# Shaping a minibinder against an AraC effector-binding domain

The target is an AraC effector-binding domain-containing protein from an Armatimonadota bacterium.

Target sequence: MATPEIVEHRGLTVVGVEFPDASEKPHLTPYVWATLAARIGDIPNLVDPHLLYGIWYRKPDAVRPSYLVGVEVSHVATLPRGVAPRVIIAGSFVRAIHRGDVARIGETYAAIKHWMRWKDVEPRETATFEVYNTRQRITDEYEVAIHEPVT

Starting binder: MLTEEEIREKLFNYAKKILKKVFGEDAEIEYNPKNPLAIIVKKNGKKISLLYLEIFLMPRSTLKKLLGED

Predicted starting complex, target first:
Amino acid sequence: MATPEIVEHRGLTVVGVEFPDASEKPHLTPYVWATLAARIGDIPNLVDPHLLYGIWYRKPDAVRPSYLVGVEVSHVATLPRGVAPRVIIAGSFVRAIHRGDVARIGETYAAIKHWMRWKDVEPRETATFEVYNTRQRITDEYEVAIHEPVT
Amino acid sequence: MLTEEEIREKLFNYAKKILKKVFGEDAEIEYNPKNPLAIIVKKNGKKISLLYLEIFLMPRSTLKKLLGED
């Protein structure tokens, strides 16, 4: 993992497919990504069809976080069935790059948590987001930008 | 909620329709037994593995180049 950095990031309006069981059924997450990709043409006001977002968020009273796979939109219009909006709030994030097999992204999250503890950086209770640039082929050098919200 | 097999079957059928349009009806389209997120395309003695994401997101002209067509 390259050294994490603290960045200021603008807000994002993302629309996509929710996968609330992601923490329990992580093996299904790539299929949800594929499902989103198959439906991108149905999403109005899309900013860039090659930038996909993975968003971890917690619904009120939920024991486990939920996941959404989506694309950024300039504004929300009438959405197809099964597509929902999620807003990323502007602010400070720890940005870290996961390189390699996406199935091992959890190792990078664990390393970020260790780095944040070592640096005494406090997490914010808001959504985490991942950026996938599909212009890059999915190889053993594929890079995913992880953004952990911090105070 | 759909099972993994049901989701994969839906994705495969949709991807197969796209690939037949891109490579022609004579292309052989198969599940990849080593990677459930990928499809094998065979045409004119050439073989390539394509991820569902690649099939759904790449322009048709780019997909054609992966099998050495144009």

All structures and binding outcomes here come from computation, not measurement.

## The first helix and the central loop

The first mutant carries E4R. Binder Glu4, in the first helix, lies against target Leu28 and Tyr31 and hydrogen-bonds to the latter. Swapping in arginine is predicted to give a weaker binder. The mutant cannot be placed reliably, so charge reversal is only a possible cause. The starting design remains the incumbent, the best so far.

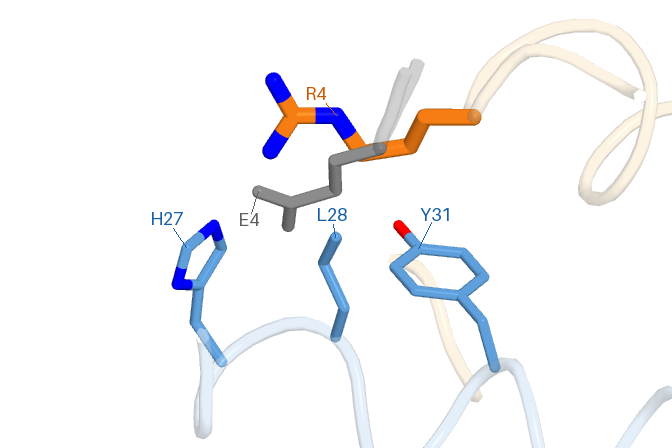
E4R beside target His27, Leu28 and Tyr31, with the old side chain gray, the new one orange and target residues blue. Here and below, any dashes link polar atoms that lie close in one sampled model; the text goes by what most predictions agree on, which may be fewer bonds.

P36Y replaces a loop proline that only grazes target Tyr31. Taken alone, this substitution may well make binding far tighter than the incumbent's, and it is carried forward. In the model, the tyrosine rests on target His27 and the binder shifts, its Glu4 trading target Tyr31 for a salt bridge to Lys25 and a hydrogen bond to His27. The ring probably anchors this arrangement.

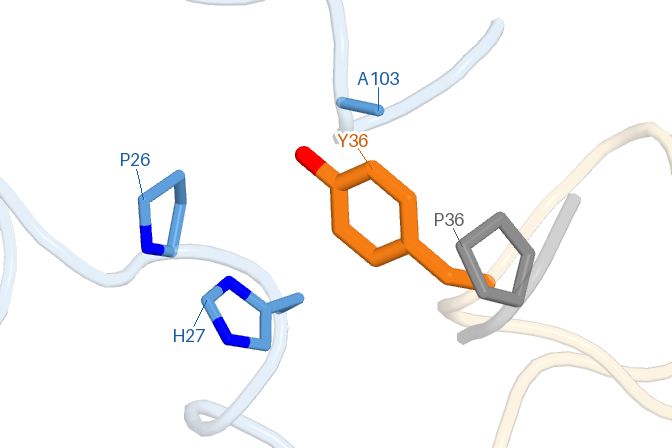
P36Y near target Pro26, His27 and Ala103, with the old binder laid onto the new pose.

## The second helix and its neighbors

L53P changes a second-helix leucine that touches target Trp33 and Tyr132. Per the model, it probably impairs recognition severely. Proline keeps Trp33 but loses Tyr132, and binder Leu37 and Tyr52 leave target Trp33. Lacking a backbone amide hydrogen, proline may distort the helix more than new contacts elsewhere can repay.

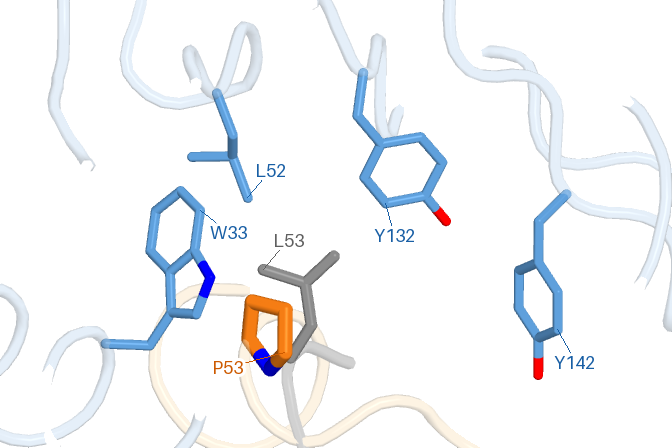
L53P among target Trp33, Leu52, Tyr132 and Tyr142.

The next mutant combines T3S, I7K, L37D and F56P. Binder Thr3 has no steady partner; Ile7 touches target Tyr31, Leu37 touches target Pro30, Trp33 and Ala103, and Phe56 touches target Trp33 and Ala34. Predicted binding strength shrinks sharply, and no dependable complex emerges. Charge at a nonpolar contact or proline in a helix could be responsible.

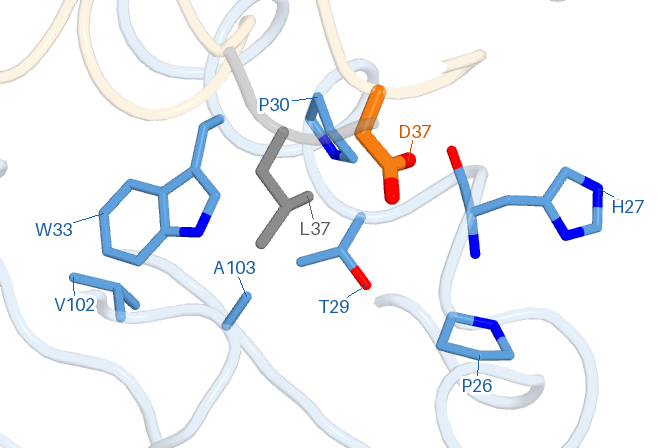
L37D near target Pro30, Trp33, Val102 and Ala103.

L37D returns with L11V, E54D and T62N. Binder Leu11 touches target Pro30 and Tyr31, Glu54 forms a salt bridge with target Arg137, and Thr62 brushes target Arg135 and Gln136. Under these substitutions, predicted binding is better, and all four join Tyr36 in the incumbent.

Binder Asp37 now touches target Val102 and hydrogen-bonds to the backbone of Ala103, plausibly fastening the loop. Binder Val11 keeps both partners, Asp54 keeps the salt bridge, Asn62 stays peripheral, and Leu57 gains target Ile40. No substitution earns sole credit, but Asp37 is evidently acceptable in this company.

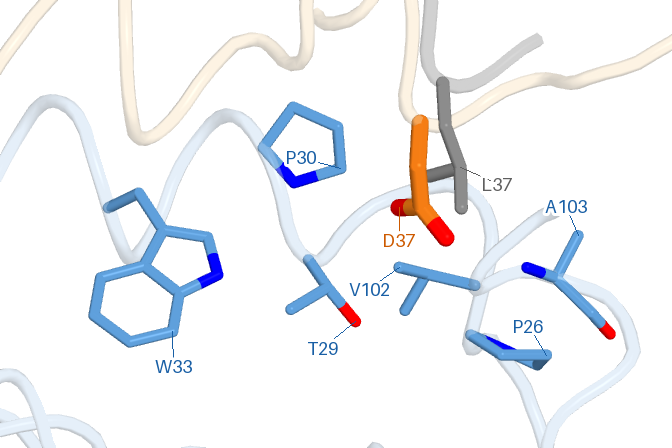
L37D beside target Pro26, Thr29, Val102 and Ala103.

E4Q, K34E, L51F and L53F come together. Binder Glu4 holds target Lys25, His27 and Leu28, and Lys34 skims target Asp101. Binder Leu51, on a strand, touches target Val102 and Tyr142, while Leu53 meets target Trp33 and Tyr132. Swapping in all four is expected to leave a much weaker binder. Its Gln4 keeps only target His27, its Glu34 has no steady partner, and its Arg8 loses target His27 and Leu28. Both phenylalanines find contacts, including target Val102, so the cost may lie in the loosened first helix or in crowding.

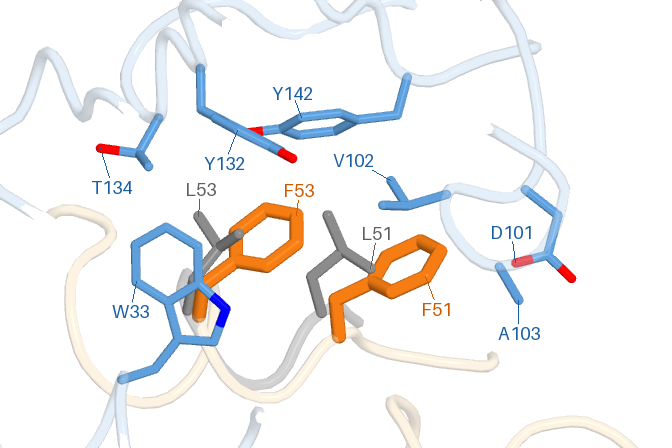
L53F and L51F among target Trp33, Asp101, Val102, Tyr132 and Tyr142.

Y14M replaces a first-helix tyrosine that scarcely reaches target Ala34. On its own, this mutant may well bind as tightly as the incumbent in the model, and it is not kept. Methionine settles against Ala34 while binder Phe56 loses target Trp33, perhaps an even trade.

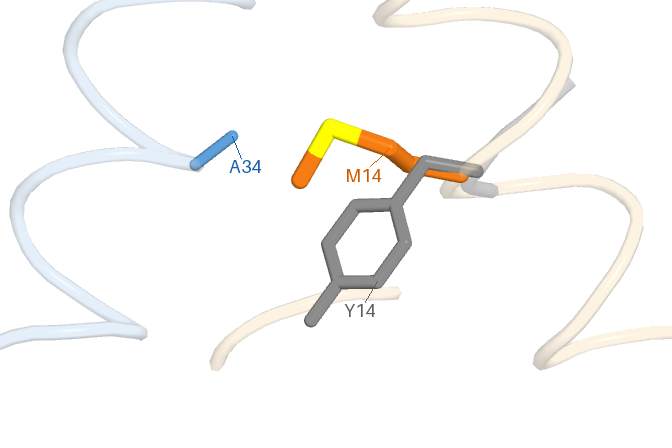
Y14M beside target Ala34.

L53P is tried on the present incumbent, where the leucine still meets target Trp33 and Tyr132. Per the model, it probably impairs recognition. Proline retains both partners this time, but the first helix loses contacts with target Lys25, His27 and Leu28. That again suggests a backbone disturbance, felt across the interface.

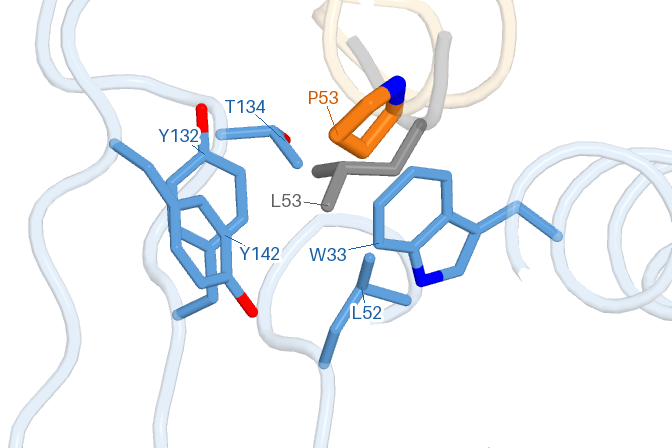
L53P near target Trp33, Tyr132 and Thr134.

The next mutant carries E4Y, R8E, L53M and L66Q. Alongside the Glu4 and Leu53 contacts already described, binder Arg8 touches target Leu28 and hydrogen-bonds to the His27 backbone, and binder Leu66 leans on target Arg137. Computed binding strength falls steeply. Binder Tyr4 offers target Lys25 a hydrogen bond but no salt bridge, and Glu8 hardly reaches the target. Binder Met53 keeps leucine's partners, and Gln66 bonds to the backbone of target Arg137. The first helix seems the likeliest weak point.

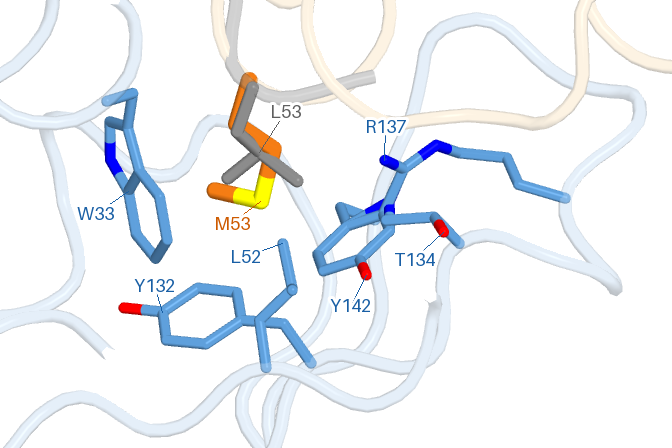
L53M among target Trp33, Tyr132, Arg137 and Tyr142.

E4D, V11T, L53R and S61E alter the binder's partners for target Lys25, for Pro30 and Tyr31, and for Trp33 and Tyr132, plus a serine without steady contacts. Under this set, predicted binding is essentially unaffected, and the incumbent stays. Binder Asp4 preserves the salt bridge, Thr11 keeps only target Pro30, and Glu61 remains free. Binder Arg53 retains both aromatic partners and adds target Leu52 and Tyr142, its long side chain probably standing in for leucine.

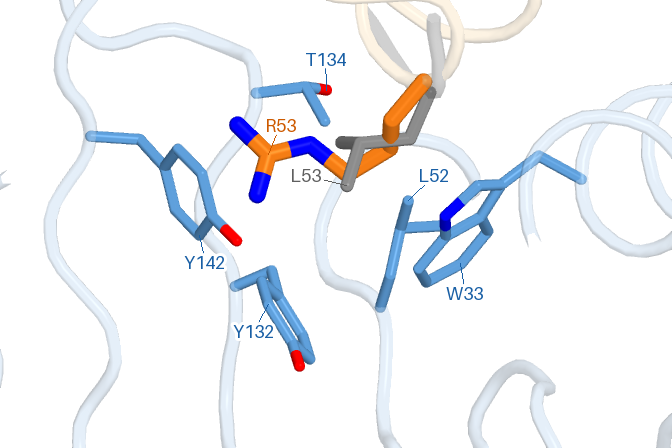
L53R among target Trp33, Leu52, Tyr132 and Tyr142.

## The central loop and the helices around it

Y36P restores proline where tyrosine now touches target Pro26, His27 and Ala103. The swap is predicted to leave a far weaker binder. Proline reaches only His27, and binder Ile7, Arg8 and Asp37 each lose a contact. Single substitutions in both directions now support the ring's role as an anchor.

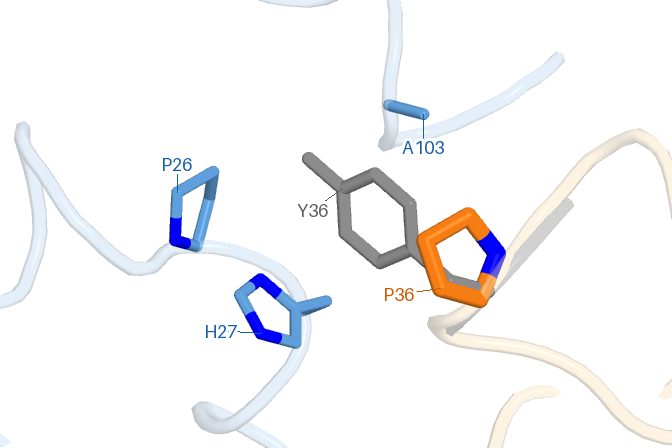
Y36P beside target Pro26, His27 and Ala103.

D37T, D54V, F56A and M58Y change, respectively, the binder's contacts with target Val102 and Ala103, with Arg137, with Trp33 and Ala34, and with Thr134. By prediction, this mutant may well bind far less tightly than the incumbent. Its placement is uncertain, though valine cannot form a salt bridge and alanine is unlikely to fill a ring's space.

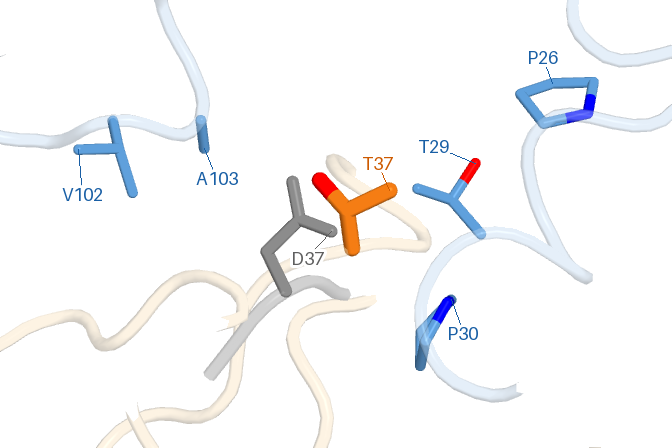
D37T near target Pro30, Val102 and Ala103.

I7M, V11W, N35W and Y36D follow. Binder Ile7 and Val11 together cover target Leu28, Pro30 and Tyr31, Asn35 hydrogen-bonds to target Asp101, and Tyr36 sits against target Pro26, His27 and Ala103. The model suggests badly impaired recognition and yields no trustworthy arrangement. Losing the tyrosine may be enough, though two bulky tryptophans could also crowd the interface.

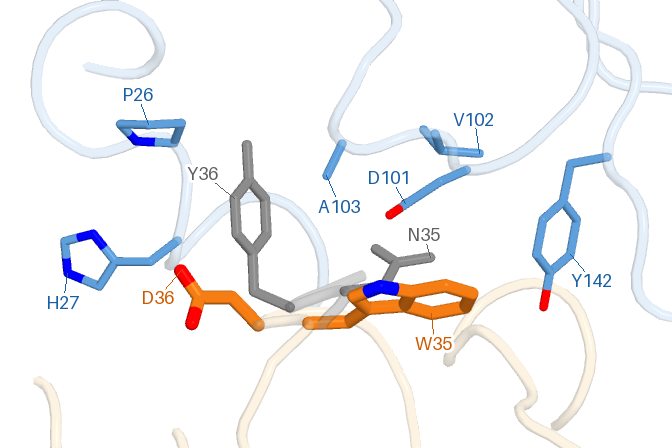
N35W and Y36D near target Pro26, His27, Asp101 and Ala103.

E9K reverses a first-helix charge that has no lasting target contact. Predicted binding strength persists, and the incumbent is retained. Lysine finds no partner either, which probably explains the tolerance, although binder Arg8 loses some packing against target His27.

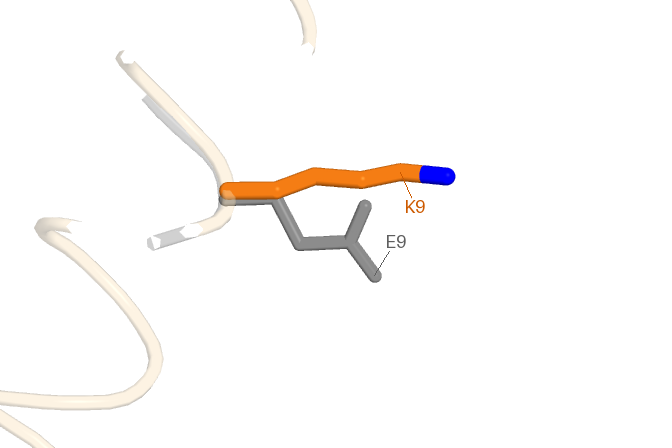
E9K, with no target residue close enough to draw.

N35L, Y52W, D54M and F56W replace the binder's hydrogen bond to target Asp101, its contact with Pro30, its salt bridge to Arg137 and its ring against Trp33 and Ala34. Under these substitutions, computed binding is much worse. Without a reliable structure, lost polar pairing and oversized rings are both plausible causes.

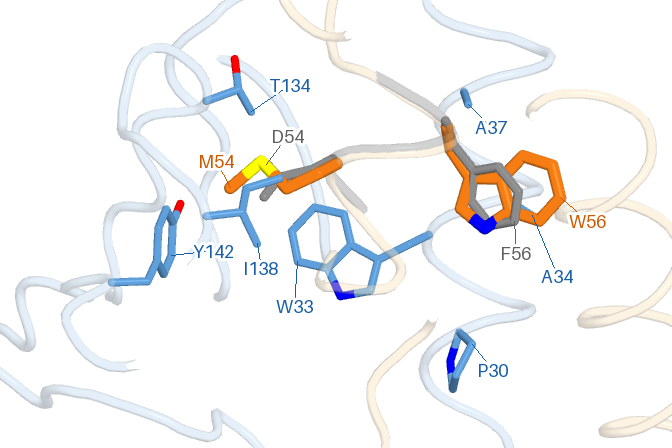
F56W and D54M near target Trp33, Ala34, Thr134 and Ile138.

N35S shortens the loop residue that touches and hydrogen-bonds to target Asp101. Swapping in serine is expected to leave an about equally good binder, and it is not adopted. The hydrogen bond survives and binder Leu66 gains target Ile138, so a smaller polar side chain seems sufficient.

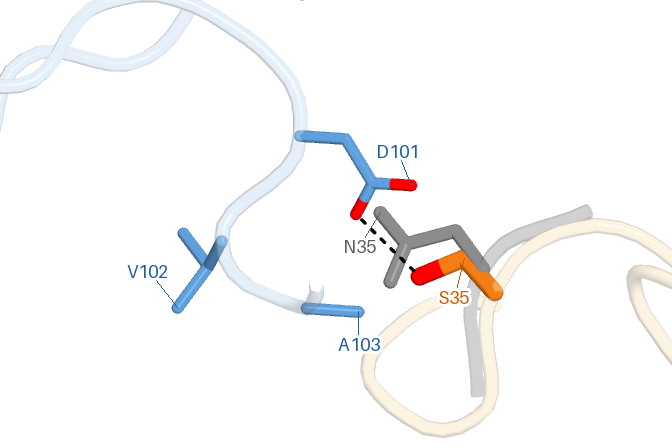
N35S beside target Asp101, Val102 and Ala103.

## The whole interface

The best design carries P36Y, L11V, L37D, E54D and T62N, and is predicted to bind far better than the start.

Final binder: MLTEEEIREKVFNYAKKILKKVFGEDAEIEYNPKNYDAIIVKKNGKKISLLYLDIFLMPRSNLKKLLGED

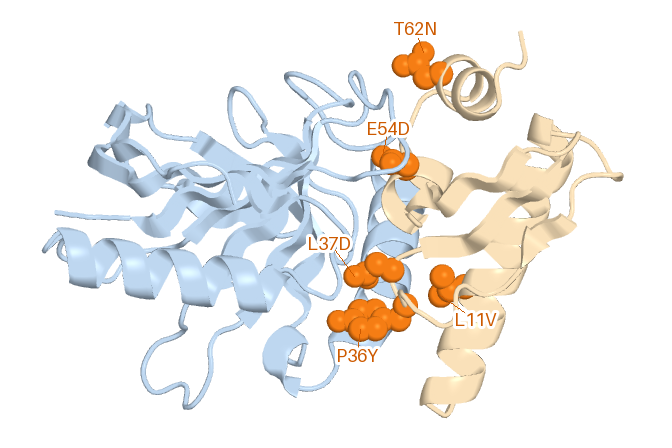
The final complex, with the target pale blue, the binder pale orange and side chains that differ from the start as orange spheres.

The predictions most clearly favor tyrosine at binder position 36, against target Pro26, His27 and Ala103. Beside it, they accept a small hydrogen-bonding residue at 35 for target Asp101, and aspartate at 37 for the backbone of target Ala103.

Evidence mostly from combined substitutions favors acidic residues at binder positions 4 and 54, facing target Lys25 and Arg137, and arginine at 8 for the backbone of target His27. The favored design also covers the target helix from Leu28 to Ile40 with its Ile7, Val11, Tyr52, Leu53, Phe56 and Leu57. Binder positions 9 and 14 look permissive, and 53 can accommodate arginine.

The predictions argue against proline at 36 or 53, arginine at 4, and sets of substitutions that strip polar partners while adding bulky rings.